The target is a PaaI family thioesterase from Cytophagales.

Target sequence: MANPIVEFLNTQIGNTIENTPSEVSNWLKGKLISAELGKISVSFKVRKEMMNPAGVLHGGMASLIADDMMGLCLFTLNKEHFYTSVNLTIDFLKPAFLDDEIVAETEVIKDGRKITHCVCKLKRDDVVIAYSTSNLMATSKTNSFSQ

Starting binder sequence: SKKKIKKKKLDKLSDKLSDLLKKAVKGSSDSEKKAAKKAIEMLKKAKNLEELSSVASVVRYFFPGPFEKSGSSLFKELKEAFKEIKKLVKEENQ

A model of the two together, with the target as the first chain:
């Protein structure tokens, strides 16, 4: 088997992402649409608690989705160490509303020696509503149960 | 022979991880049990320790909740299995 992470994710297409070590990821209730090496697509329903007072998806929630999905996307690279975000940049291009289905399309653009660069596009009905980038760097913490 | 000893260690660890995961999800939802069955199939298909280590990452990432809920004994056994796999993979790379 060439990539067990991707192989497992492909058995989970259509299922909600849950029971991960990240309580935030579990709270988001993303539904897996597709997964391959360095590229994933996950859908999210805009819920009432994700709205700002103006009745649109809170920018902080869009940022959280993008950041969380970049972490999952890195996991498909099957790296030995956990990664942490060095930065997160997001452009809010169009509003999203209650009960909208938002698809996060996330891709590793460059897997460099020190820095991995990712992009996440949030889409509604195939129209980009937010565009995000991040650089991520390996930590000393291993991707194991060793504490 | 060396090759037979490696095969026996691989099978033992694969079976142990599979058994631990099956026990951990015993009280879980049907969806989670189905996911665990897929992970167990992958554990049993691992052809070497490096593949087994990669599939073990699936267990660690997607099933920590069931192990935490199942009690300290089962979770401790899982941690020990991961440590042994990590050690053996390191030994192969030397």

All structures and binding effects described here are computed, and none has been measured.

Design 1 mutates binder Glu51 to Gln and is predicted to be neutral. Glu51 hydrogen-bonds to the backbone of target Met1, whereas Gln only grazes Met1 and Pro4, and binder Met42 also loses contact with Met1. That hydrogen bond appears dispensable. The starting binder remains the parent sequence.

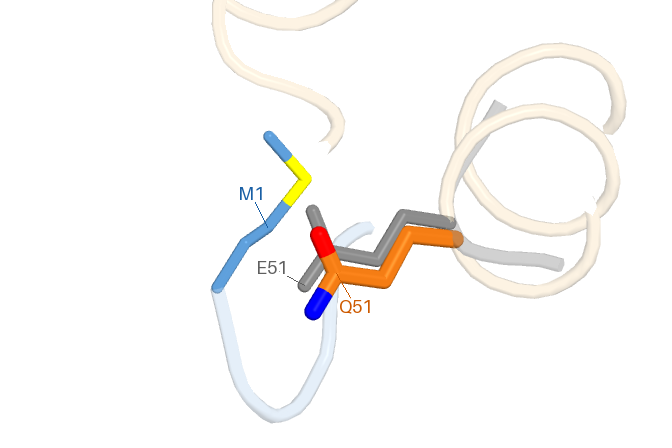
Glu51 to Gln beside target Met1, with the old side chain gray, the new one orange and the target blue. Only one of the repeated predictions is pictured each time, with dashes for its possible hydrogen bonds; the text goes by what most predictions agree on, which may be fewer bonds.

Design 2 combines Lys45 to Glu, Glu51 to Leu and Phe63 to Met, and predicted affinity is about unchanged. Leu51 trades the hydrogen bond for packing against target Pro4, Met63 keeps the contact with target Phe8, and Glu45 brings a negative charge near target Glu7. Gains and losses may cancel, or each may be small. None of the mutations is kept.

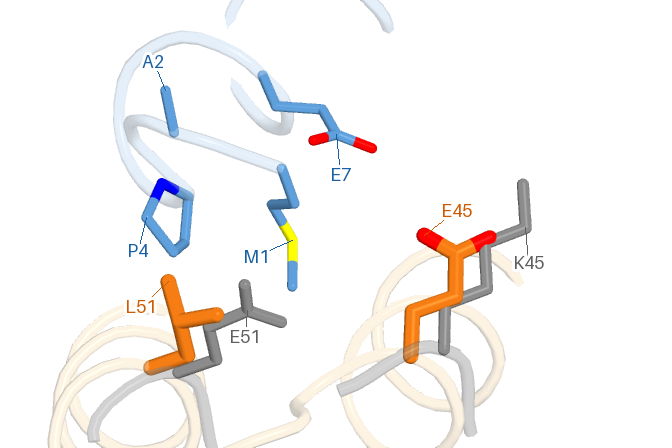
Glu51 to Leu and Lys45 to Glu, with target Met1, Ala2, Pro4 and Glu7.

Design 3 makes Ala35 to Val, Phe62 to Leu and Lys79 to Met. Predicted affinity falls sharply, and the binder can no longer be placed reliably. In the parent sequence, Phe62 lies against a hydrophobic patch formed by target Phe8, Leu9 and Phe75. Losing that ring is a plausible cause, although the other mutations may contribute.

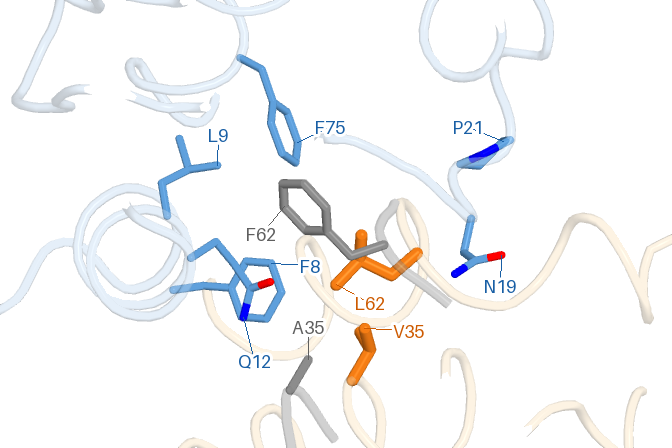
Phe62 to Leu and Ala35 to Val, with target Phe8, Leu9, Gln12 and Phe75.

Design 4, with Arg60 to Tyr, Phe63 to Lys and Leu78 to Val, is computed to be highly unfavorable. No dependable complex emerges, so only the old contacts offer clues. Arg60 and Leu78 both meet target Phe145, and Phe63 rests on target Phe8. A charged lysine probably suits that aromatic surface poorly, but its effect is not isolated.

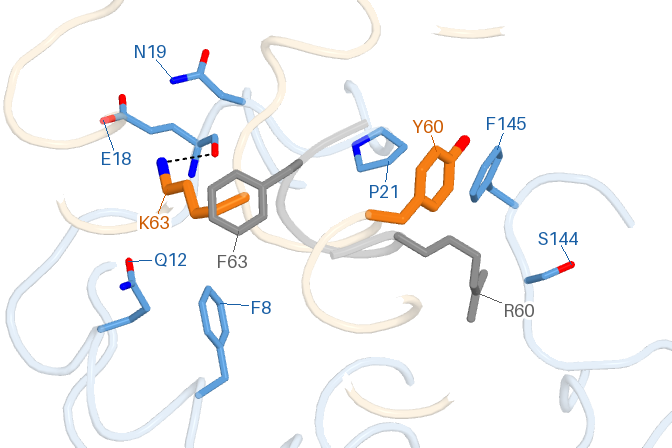
Arg60 to Tyr and Phe63 to Lys, with target Phe8, Asn19, Ser144 and Phe145.

Design 5 introduces Ser57 to Lys, Arg60 to Gly and Lys79 to Gln, and is predicted to strengthen binding. Where Ser57 hardly reaches the target, the longer Lys57 hydrogen-bonds to target Asn78 and the backbone of target Lys79. Gly60 gives up arginine's hold on target Asn143 through Phe145, and Gln79 also leaves Phe145. The new hydrogen bonds may outweigh these losses, though the gain belongs to the combination. This becomes the parent sequence.

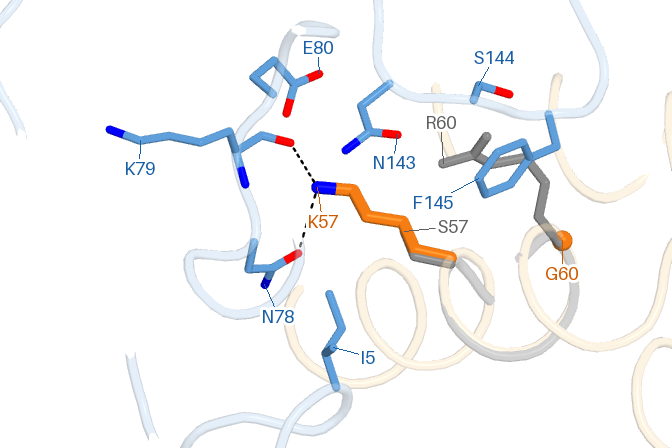
Ser57 to Lys and Arg60 to Gly, with target Asn78, Lys79, Asn143 and Phe145.

Design 6 carries Ala35 to Tyr, Val58 to Ile and Phe63 to Leu, and predicted affinity falls steeply. Tyr35 gains packing against target Phe8 and Gln12, while Ile58 keeps valine's contacts. However, Leu63 and binder Ala39 both come away from Phe8, and binder Glu32 loses its hydrogen bond to target Asn19. New hydrogen bonds from binder Ser31 apparently do not make up for the rearrangement.

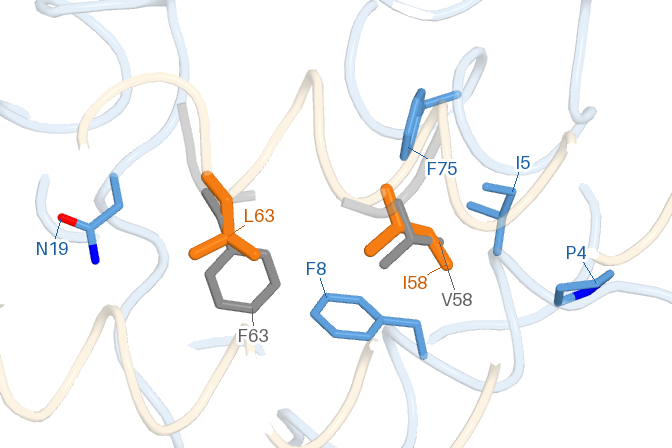
Val58 to Ile and Phe63 to Leu, with target Ile5, Phe8 and Asn19.

Design 7 makes Phe62 to Leu, Gln79 to Asn and Phe82 to Gly, and is predicted to be strongly deleterious. Leu62 still meets target Phe8 but no longer reaches Leu9 or Phe75, suggesting that this patch needs the larger ring. Gly82 could also destabilize its helix in the binder.

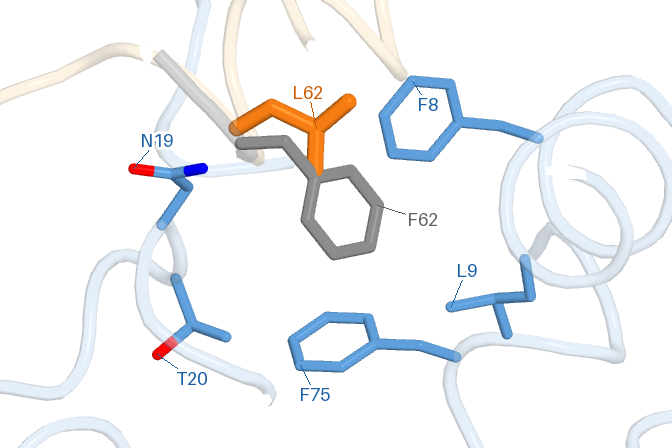
Phe62 to Leu, with target Phe8, Leu9 and Phe75.

Design 8 combines Tyr61 to Phe, Phe62 to Glu and Gln79 to Arg. It is predicted to weaken binding greatly, and its bound position is uncertain. The likeliest explanation is the cost of putting a carboxylate into the hydrophobic patch. Tyr61, which lies against target Thr20, Pro21 and Phe75, loses its hydroxyl at the same time, with unknown effect.

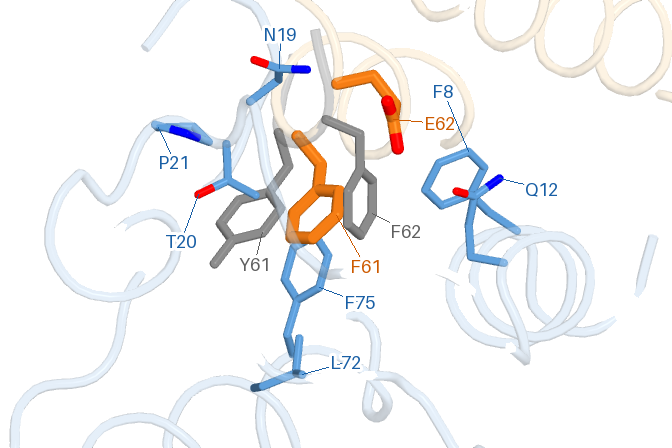
Tyr61 to Phe and Phe62 to Glu, with target Phe8, Thr20, Pro21 and Phe75.

Design 9, with Ala39 to Leu, Lys57 to Arg and Phe82 to Ile, is computed to be unfavorable. Arg57 keeps the hydrogen bond to target Asn78 but loses the one to the backbone of target Lys79. Leu39 stays on target Phe8, while binder Phe63 leaves it and binder Phe62 leaves target Phe75. Added packing by Arg57 and Ile82 along the target's C-terminal tail seems a poor exchange.

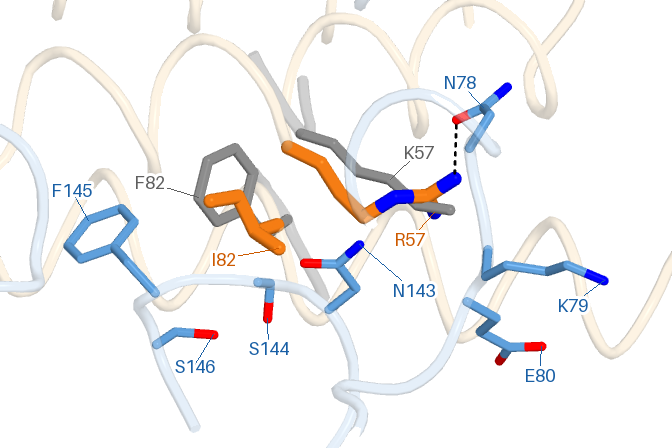
Lys57 to Arg and Phe82 to Ile, with target Asn78, Lys79, Asn143 and Phe145.

Design 10 changes only Phe63 to Ile, and predicted affinity falls by a wide margin. Ile63 still touches target Phe8, binder Ala39 loses that contact, and binder Phe62 gains target Leu72. These shifts hardly explain so large an effect. Since the flexible Met is tolerated in design 2, a branched side chain may fit this helical site poorly.

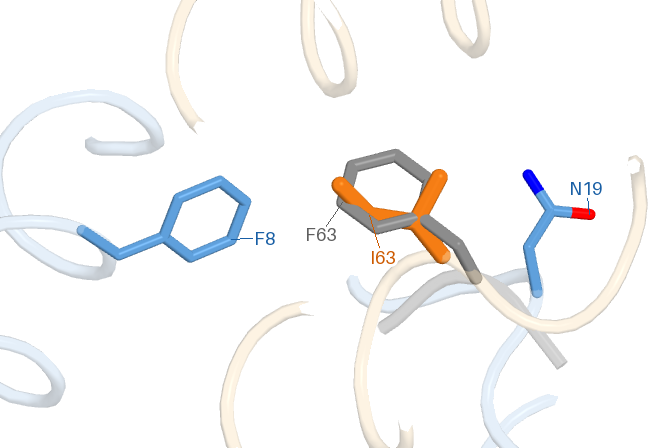
Phe63 to Ile, with target Phe8 and Asn19.

Design 11 makes Ser54 to Ala, Lys86 to Arg and Glu91 to Ala, and is predicted to be neutral. Ala54 stays against target Pro4 but cannot hydrogen-bond to Asn78. Arg86 gains contact with target Thr142, and position 91 remains off the interface. The serine's hydrogen bond is either minor or compensated here. The parent sequence stays.

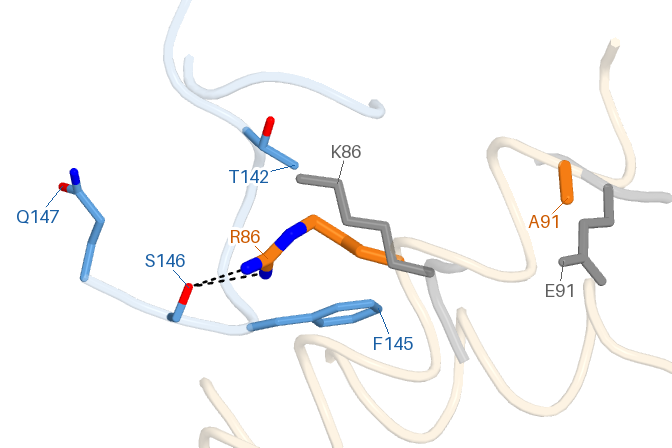
Lys86 to Arg and Glu91 to Ala, with target Thr142, Phe145, Ser146 and Gln147.

Design 12 mutates Gln79 to Glu, with no appreciable change in predicted affinity. Gln79 only brushes target Ser146 and Glu79 makes no lasting contact, so there seems little to lose. The mutation is not kept.

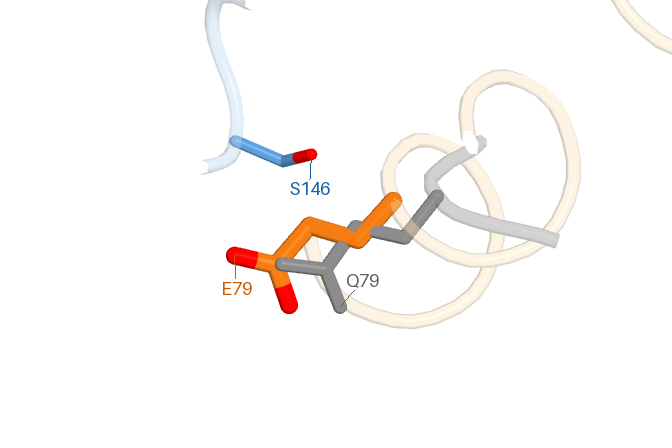
Gln79 to Glu, with target Ser146.

Design 13, Ser54 to Gln, is predicted to weaken binding. Gln54 retains contact with target Pro4 and loses the hydrogen bond to Asn78. Alanine loses the same bond in design 11 without a net penalty, so glutamine's greater size may be part of the problem.

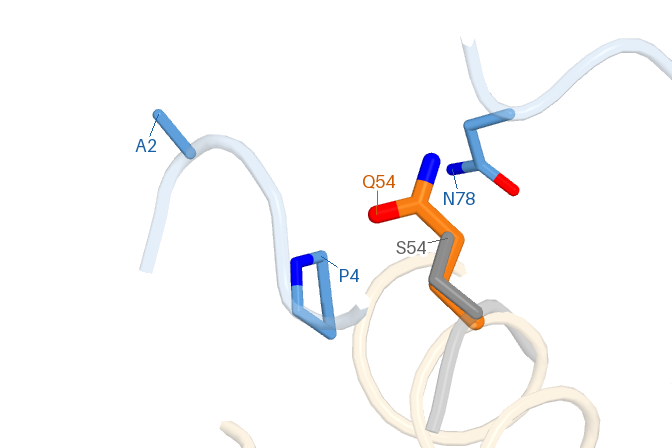
Ser54 to Gln, with target Ala2, Pro4 and Asn78.

Design 14 changes Ala46 to Ile and is computed to be neutral. From this binder loop, either side chain only skims target Met1, so the added hydrophobic bulk apparently finds little to cover. The parent sequence is unchanged.

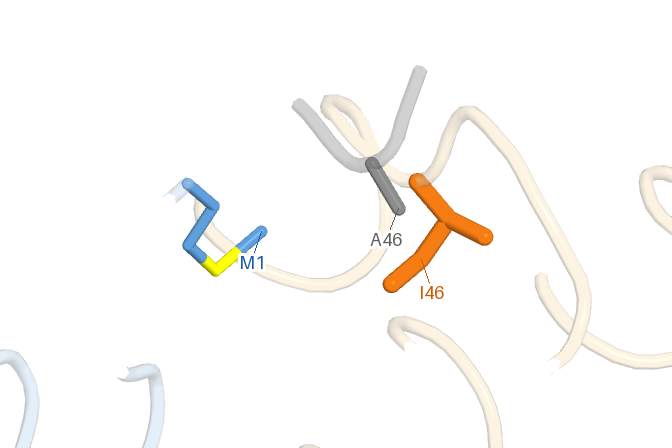
Ala46 to Ile, with target Met1.

Design 15 combines Glu32 to Thr, Met42 to Leu and Phe75 to Met, and predicted affinity rises. Thr32 preserves the hydrogen bond to target Asn19. Leu42 keeps target Met1, Glu7 and Phe8 while releasing Pro4, and binder position 75 has no stable contact before or after. Elsewhere, binder Ser31 and Gln79 gain hydrogen bonds to target Glu18 and Ser146, respectively, and binder Lys38 settles against Phe8. The benefit may be indirect and cannot be assigned to one mutation. All three enter the parent sequence.

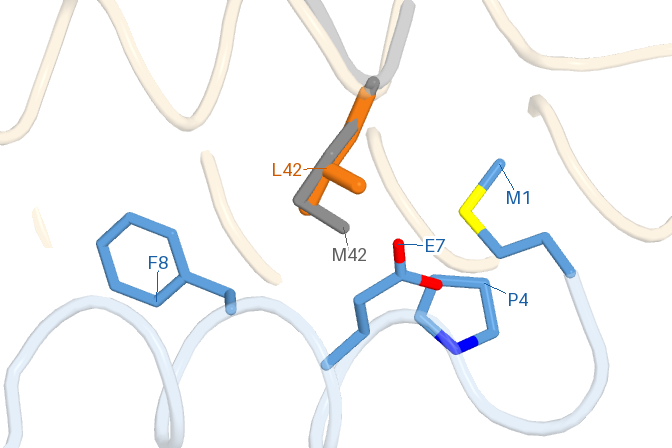
Met42 to Leu, with target Met1, Pro4, Glu7 and Phe8.

Design 16 mutates Pro64 to Tyr and is computed to be favorable. Tyr64 maintains packing against target Thr20 and Pro21, and both it and binder Gly65 now form backbone-to-backbone hydrogen bonds with target Asn19. Proline lacks an amide hydrogen and restricts the chain, so its removal may matter more than the new ring. The gain comes even though binder Glu68 now approaches the like-charged target Glu23. This becomes the parent sequence.

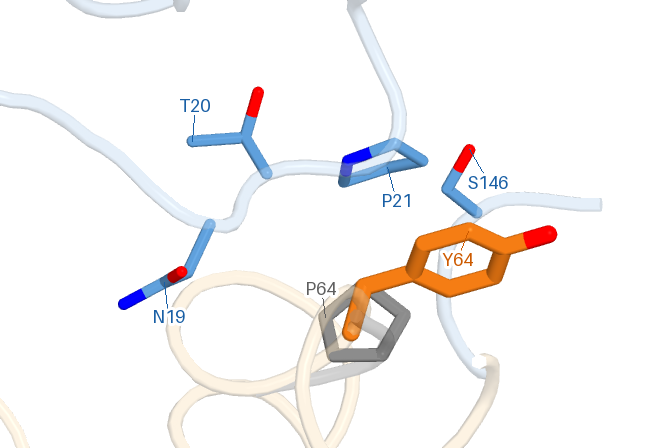
Pro64 to Tyr, with target Asn19, Thr20 and Pro21.

Design 17 makes Gly60 to Ala, and predicted affinity holds about level. The added methyl group rests against target Phe145, which glycine scarcely reaches, suggesting that extra packing there is worth little. The mutation is not kept.

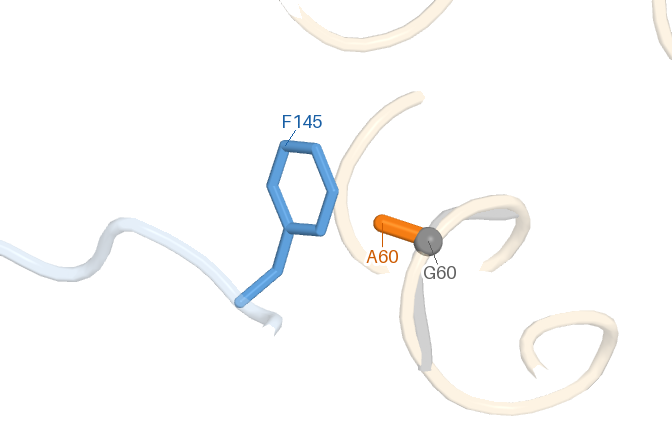
Gly60 to Ala, with target Phe145.

Design 16 is the best overall, with a confidently modelled interface and predicted binding far better than that of the starting binder. It carries Glu32 to Thr, Met42 to Leu, Ser57 to Lys, Arg60 to Gly, Pro64 to Tyr, Phe75 to Met and Lys79 to Gln.

Final binder sequence: SKKKIKKKKLDKLSDKLSDLLKKAVKGSSDSTKKAAKKAIELLKKAKNLEELSSVAKVVGYFFYGPFEKSGSSLMKELQEAFKEIKKLVKEENQ

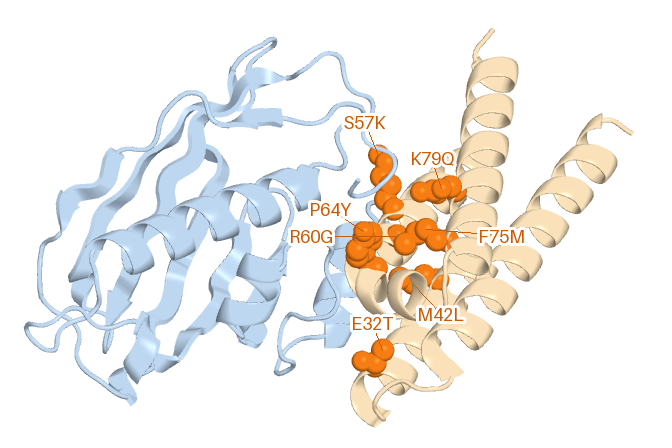
The final complex, with the target pale blue, the binder pale orange and side chains that differ from the start as orange spheres.

The predictions favor a binder that covers the hydrophobic surface around target Phe8 and Phe75 with closely fitting side chains. Binder Val58, Tyr61, Phe62 and Phe63 form this core, supported by Ala39 and Leu42. Phe appears preferred at 62, although its replacements always come with other mutations, and Phe or possibly Met suits 63.

Around that core, the favored designs hydrogen-bond to the target's loops. They have Lys at 57 reaching target Asn78 and the Lys79 backbone, a small residue at 54, a polar one at 32 facing target Asn19, and Tyr in place of Pro at 64, where the backbone pairs with Asn19.

The predictions argue against smaller or charged residues at 62, branched or charged ones at 63, and Gln at 54. The mutations tried at binder positions 46 and 51, and extra packing on the target's C-terminal tail, bring no computed benefit.